The target is a bacterial CENP-V/GFA domain-containing protein.

Target sequence: MTLEGGCYCGTVRYAAGGTPGLKAECHCRECQYITGGGPNYFMMMPVAEFSYTRGAPARFTRDDIPNPVTREFCPKCGTHLATRIPGLPTLVLKVGGLDDPAQYGKPGTAIYLCDAQPFHMVPDGIVRFETVPGA

Starting nanobody, numbered sequentially along the chain: QVQLVESGGGVVQPGRSLRLSCAASGFISRFSIMGWYRQAPGKQRELVASIRTENGKTNYADSVKGRFTISRDNSKNTMYLQMNSLKPEDTAVYYCAKIEPDKYIIYDYWGQGTQVTVSS

Here is the predicted structure of the unmutated complex.
């Protein structure tokens, strides 16, 4: 199965293959900054089956913590598309860039609910964590 | 690197109090979440309390609300869990943790744990 997507302005495009590993919504403060106040709806996708098919993203990596993730976004319009996690064979694919976001379905898990704002509405029937699974 | 060392565990009678300490060394970022988790024998590890570095907001498990208080002393880089009105159900190994949300489902650092036993 191949998903296609890109940024709002069309400058950066991608293709993502394989089976999603985790479909989740992250409520942490960093994701709130990145999304403009919402949770980050994402799925973990295989790095080996992901490629940019048009353009190249800009990248942001924090310099105030060890081993930070790298966030990839369109340099022209700012749409955040993916996040790379050091050492993992999967990446975070953010669903807003999908050509058909309905292919995401719904998250099975909510993480970092300890940071959730009053306006974050978590769907019934999904597994909830104050931080992360196993913690 | 960040290291976390718990202390203050012990054996106490029901209704008594204990104060756990977590000495943190190394880097703590603006978005770090400091927390206490516990694990009883045969049970899954569960969040007891957490505190946000960014703004000091606290969260508690329902089973400990009103009895436990998490706090930080920024000058000593130390986190505390004041445990009042202890019950046998609170018996567990208590772990201090630093969680970096930047890692999504990967947490960074855990202590070795300190045993709390509440029995008559």

Nothing here was measured experimentally; the structures and binding effects are all computational predictions.

## Design 1

The nanobody received R52Y in CDR2 and P101R in CDR3. The starting design had no reliable pose, so the old residues' contacts were unknown. The pair was predicted to weaken binding. The variant could not be placed either, leaving no structural explanation, and the start remained the baseline.

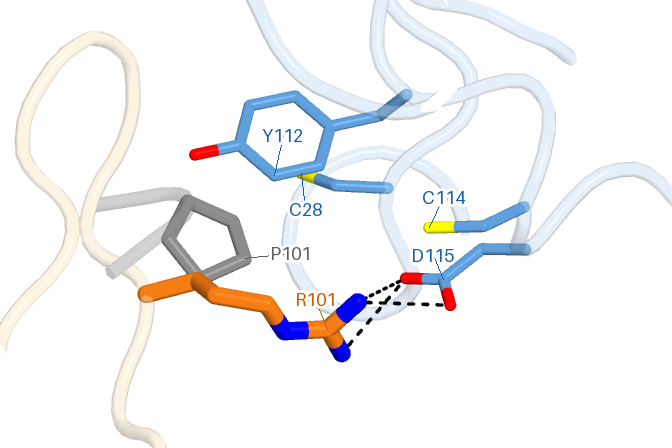
P101R near target C28, Y112, C114 and D115, with the old side chain gray, the new one orange and target residues blue. These views use one predicted model apiece and draw its polar contacts as dashes; a bond that most other predictions lack is treated as absent in the text.

## Design 2

R30M removed a charge from CDR1, while I99Y and I106W put aromatic rings into CDR3, again at positions without known partners. Together they were expected to reduce affinity. The pose stayed uncertain, and none was kept.

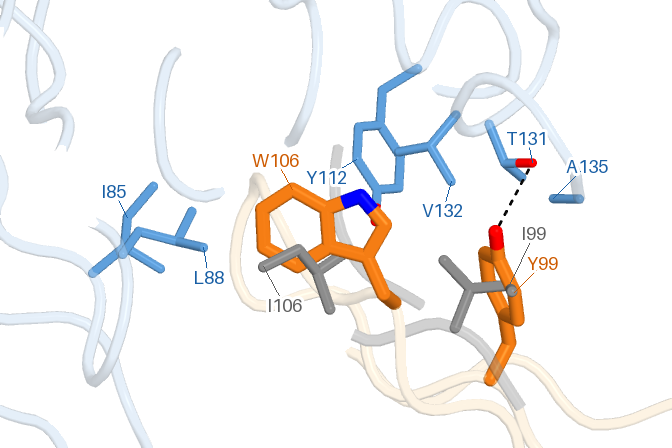
I99Y and I106W with target I85, L88, Y112 and V132.

## Design 3

R52Y was tried with Y104I in CDR3, still without contacts to go on. This combination was computed to be unfavorable. No dependable pose emerged, and although R52Y had now appeared in two setbacks, neither isolated it.

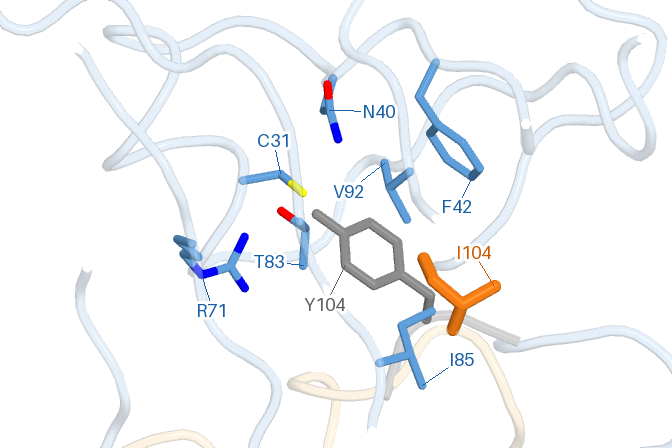
Y104I among target F42, R71, I85 and V92.

## Design 4

E100D shortened an acidic CDR3 side chain, whose contacts were unknown, by one methylene. The change was predicted to strengthen binding and became the baseline. The nanobody now took a well-defined pose, with D100 against target I65. Since the charge was unchanged, the shorter side chain probably let the loop fit better.

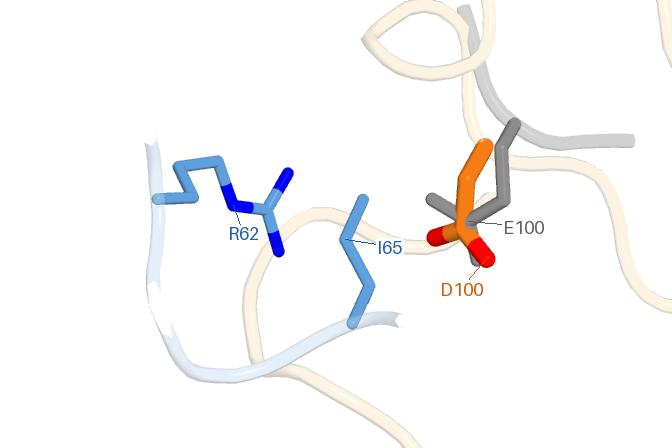
E100D beside target R62 and I65.

## Design 5

R52F replaced an arginine that lay against target R29 and formed salt bridges with target E30 and D115. Predicted binding weakened sharply, and R52 stayed. The defined pose was lost, most likely because a phenyl ring cannot pair with those carboxylates as a guanidinium group does.

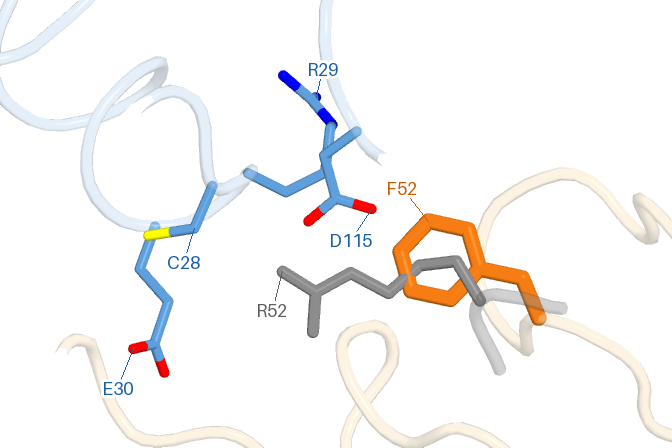
R52F with target R29, E30 and D115.

## Design 6

CDR3 took D102E, Y104L and Y107W. D102 had formed salt bridges with target R62 and R71 and a backbone hydrogen bond with V69. Y104 had contacted target M44, I85 and Y112, and Y107 had rested on target G134 and A135.

The set was expected to hurt and was dropped. With no reliable pose, the cause was unclear, though the longer glutamate may have misplaced the charge between the arginines.

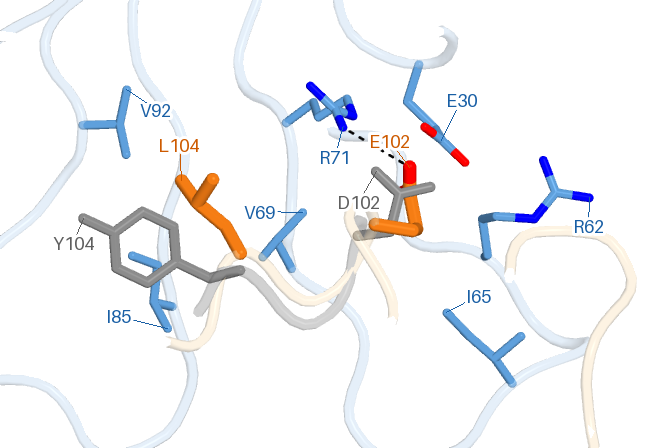
D102E and Y104L near target R62, V69, R71 and I85.

## Design 7

K103A trimmed a lysine that lay on target I65, and Y107I replaced the ring on target G134 and A135. Expected to enhance affinity, both were carried forward.

A103 only grazed target residues 65 to 69, and I107 had no steady partner. Binder Y104 gained a backbone hydrogen bond with target N67 but left M44, and framework contacts with target E130 and T131 disappeared. The loop may have settled more comfortably, but the contacts did not clearly explain the gain.

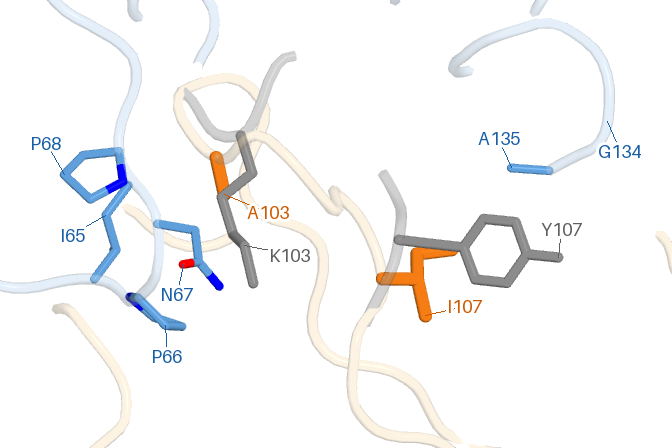
K103A and Y107I with target I65, N67, G134 and A135.

## Design 8

E54L, A103F and Y104L came together. E54 had paired with target R29 and hydrogen-bonded to target Y33, A103 had made only glancing contacts, and Y104 had touched target N67, I85 and L88. The result was computed to be unfavorable, so the baseline held.

L54 scarcely reached the target, F103 sat against target C26, C31, F42 and V92, and L104 met target M44 and I85. Binder D102 lost its salt bridge with target R62, suggesting that the new hydrophobic packing did not repay the lost polar contacts.

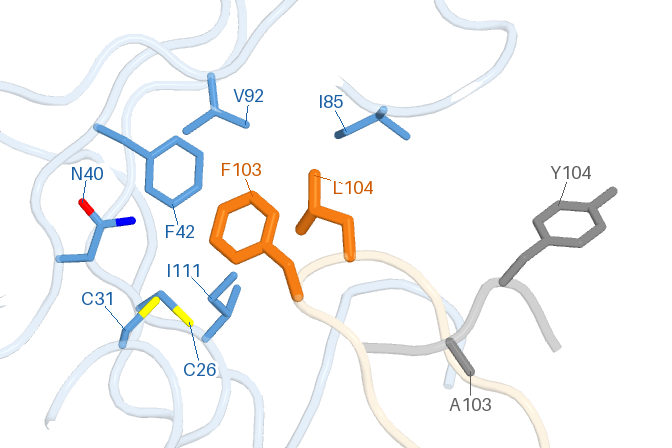
A103F and Y104L near target C26, C31, F42 and I85, with the old binder laid onto the new pose.

## Design 9

F27D and I28R in CDR1 accompanied Y104R. F27 had leaned on target D64, I28 had no steady contact, and Y104 had packed against target I85 and L88. The trio was predicted to strengthen binding and became the baseline.

D27 had no stable partner, and R28 just brushed target D64. R104 kept the backbone bond to target N67, lay along I85 and P86, and hydrogen-bonded to the P86 backbone. The backbones of binder R30 and F31 now bonded to target D64 and R62, respectively, replacing bonds from binder S29. Either loop's rearrangement could have outweighed the loss of binder E54's salt bridge.

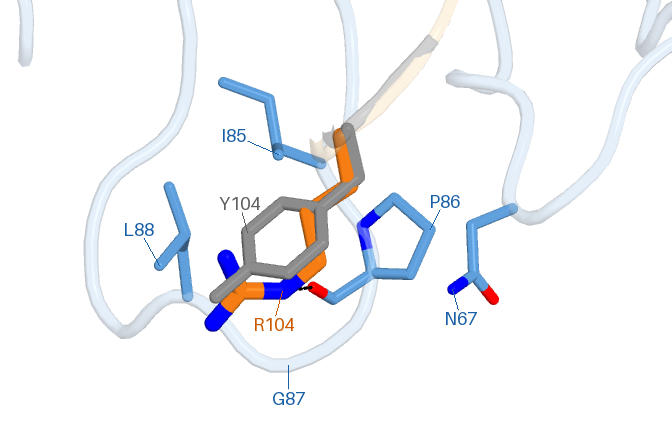
Y104R beside target N67, I85, P86 and L88.

## Design 10

R104L removed the arginine that contacted target N67, I85 and P86. Predicted affinity was essentially unchanged, and R104 was retained. L104 packed against target V69 and I85, while binder D100 and I105 picked up target I65 and I85, respectively. Added packing apparently balanced the lost hydrogen bonds.

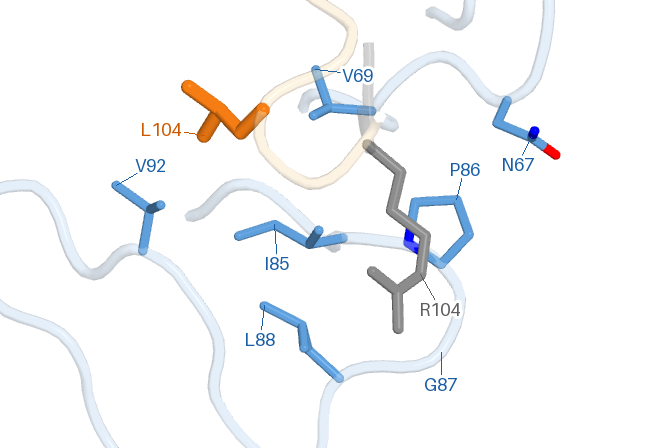
R104L with target N67, V69, I85 and P86.

## Design 11

R28I and A103F altered two lightly engaged positions, while P101R replaced a proline nestled against target C28, E30 and Y112. This design was expected to reduce affinity greatly and was set aside.

R101 formed a salt bridge with target E30, and F103 reached the patch around target F42. However, the pose shifted and both CDR1 backbone bonds vanished. The larger CDR3 side chains plausibly pushed the nanobody out of register.

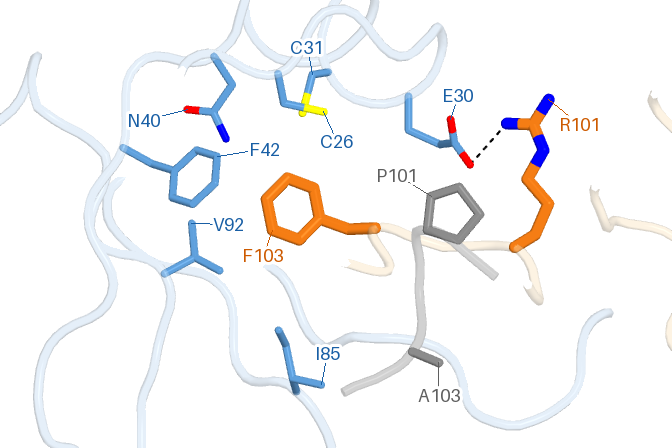
A103F and P101R near target E30, C31 and F42, with the old binder laid onto the new pose.

## Design 12

S29E changed a serine that skimmed target R62, D64 and I65. N59S shortened a CDR2 asparagine that rested on target C114 and hydrogen-bonded to E130. The pair was computed to be strongly unfavorable and was not kept.

S59 lost the hydrogen bond and hardly reached C114. E29 brought a negative charge near target D64, which lost its bond to binder R30. Either disturbance could have been responsible.

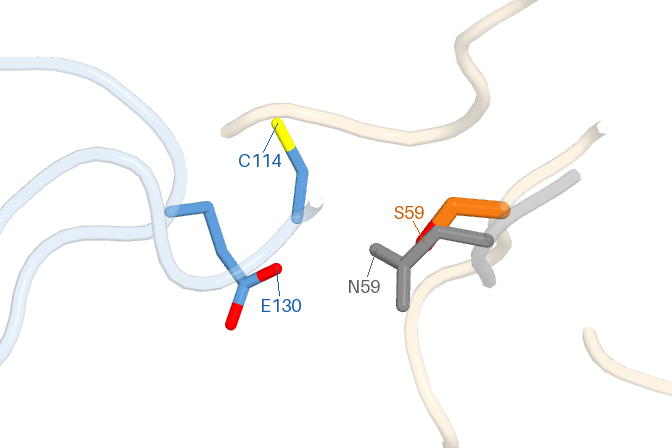
N59S beside target C114 and E130.

## Design 13

R28I and A103F, at positions with only faint contacts, were combined with I33T, which replaced an isoleucine lying on target Y112. A large loss of affinity was predicted, and the baseline stood. No reliable pose remained. A smaller, polar threonine may cover the tyrosine poorly, but its effect could not be separated from the others.

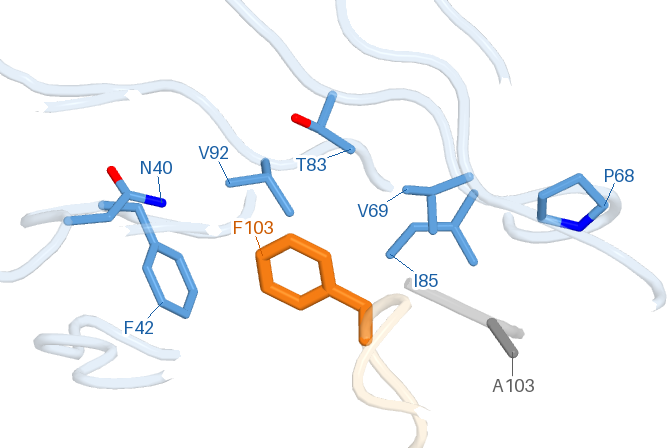
A103F near target F42, V69 and I85, with the variant laid onto the earlier design's pose.

## Design 14

A103L alone enlarged the alanine beside target residues 65 to 69. It was expected to hurt, so alanine stayed. L103 packed against target I65, but binder R104 lost its backbone bond with target N67. Binder D100 gained a salt bridge with target R62 while approaching the like-charged E30. Accommodating a branched side chain seemed to distort the loop.

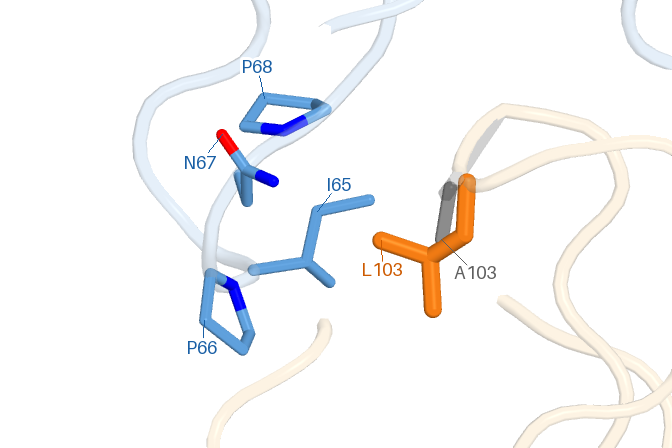
A103L along target I65, P66, N67 and P68.

## Design 15

S29M and D100V put hydrophobic side chains at two positions that only grazed target I65. They were predicted to weaken binding and were discarded. Both new residues packed against I65, so the contacts did not explain the loss; the polar originals may have supported the loop conformations.

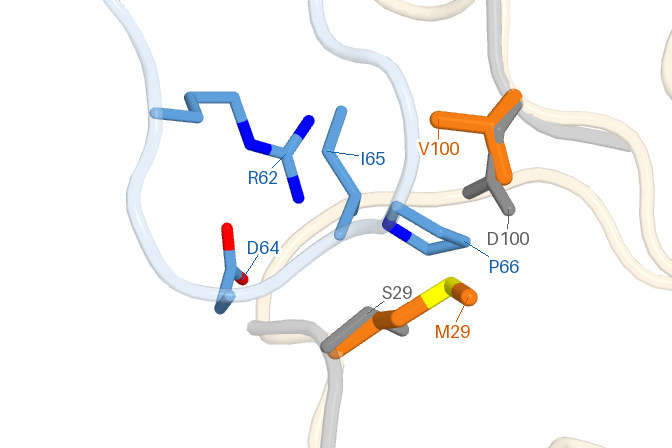
S29M and D100V around target R62, D64 and I65.

## Design 16

The changes were N59Y, D102Y and D108Q. N59 had engaged target C114 and E130, D102 had bridged target R62 and R71, and D108 had no consistent partner. The set was computed to be highly unfavorable and was rejected. The nanobody could no longer be placed with confidence. Losing the D102 carboxylate was a likely cause, though bulk at position 59 may have contributed.

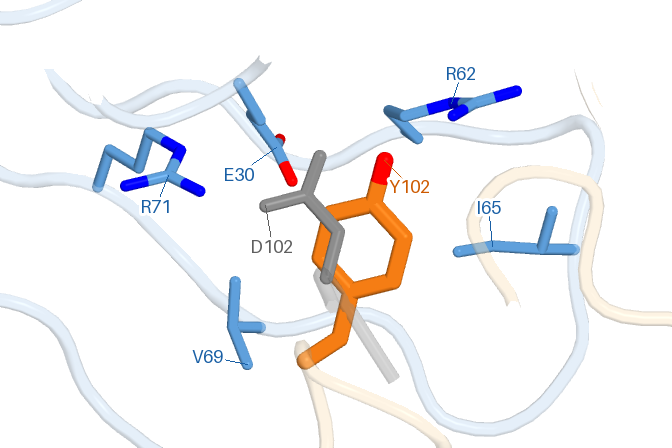
D102Y among target E30, R62, V69 and R71.

## Design 17

A103K and R104Y restored two starting residues. A103 had barely met the target, whereas R104 had contacted target N67, I85 and P86. The pair was expected to enhance affinity and became the baseline.

K103 lay on target I65 and hydrogen-bonded to the P66 backbone. Y104 packed against target F42, M44, I85 and L88, and its backbone bonded to Y112. Binder I105 and I107 both reached target V132, and D100 settled on target I65. Fuller coverage of the hydrophobic surface probably helped. Lysine had earlier been removed in a favorable design, so its value may depend on its neighbors.

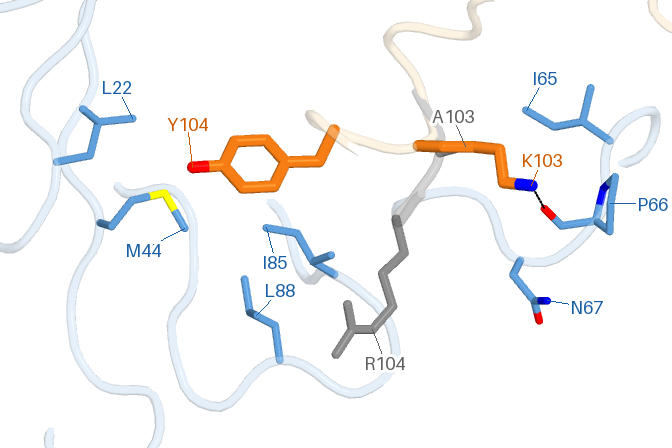
R104Y and A103K with target M44, I65, P66 and I85, with the old binder laid onto the new pose.

## Design 18

P101Y replaced the proline on target C28, E30 and Y112, and I105M replaced the isoleucine on target V132. Binding was predicted to weaken markedly, and neither was kept.

Y101 hydrogen-bonded to target D115, and M105 spread over target L22, I111, V132 and P133. Yet binder R52 lost its salt bridge with target E30, and binder Y104 its bond to target Y112. The new ring may have crowded the acidic site that R52 used.

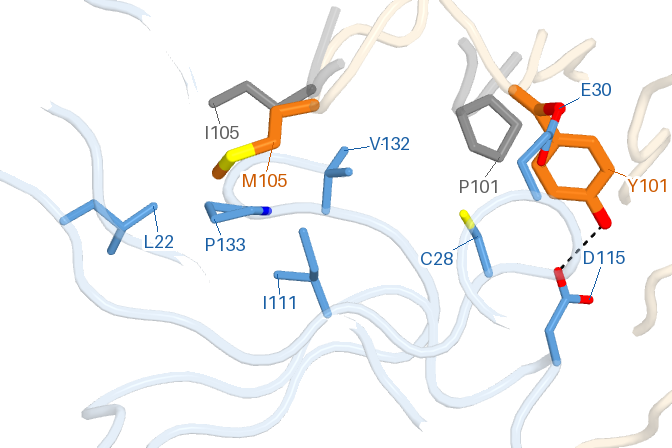
P101Y and I105M near target C28, E30, D115 and V132.

## The best design and what the target favors

Design 17 ranked best, with a confidently modelled interface and far stronger predicted binding than the start. It carried F27D, I28R, E100D and Y107I.

Final sequence: QVQLVESGGGVVQPGRSLRLSCAASGDRSRFSIMGWYRQAPGKQRELVASIRTENGKTNYADSVKGRFTISRDNSKNTMYLQMNSLKPEDTAVYYCAKIDPDKYIIIDYWGQGTQVTVSS

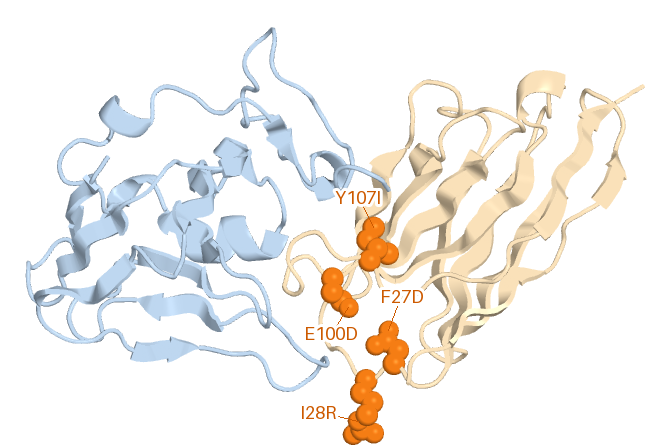
The final complex, with the target pale blue, the binder pale orange and side chains that differ from the start as orange spheres.

The predictions favor two charged anchors on the binder: R52 against target E30 and D115, and D102 between target R62 and R71. They also prefer aspartate to glutamate at binder position 100, beside target I65. Single changes support R52 and D100, while the case for D102 rests on contacts and combined changes.

Around these anchors, they favor compact nonpolar binder residues, I33, I99 and P101, on target Y112, with I105 and I107 on target V132. Binder N59 supplies a hydrogen bond to target E130, the CDR1 backbone bonds to target R62 and D64, and framework Y37 and L47 meet the target's C-terminal stretch. Binder position 104 can accept several side chains that pack on target I85, with tyrosine next to K103 the best combination seen.

The predictions argue against removing either anchor's charge or putting leucine at 103. On the evidence of combined changes, they also disfavor phenylalanine at 103, bulky residues at 101 and replacement of N59. Extra packing generally failed to improve predicted binding when it displaced the established salt bridges and backbone hydrogen bonds.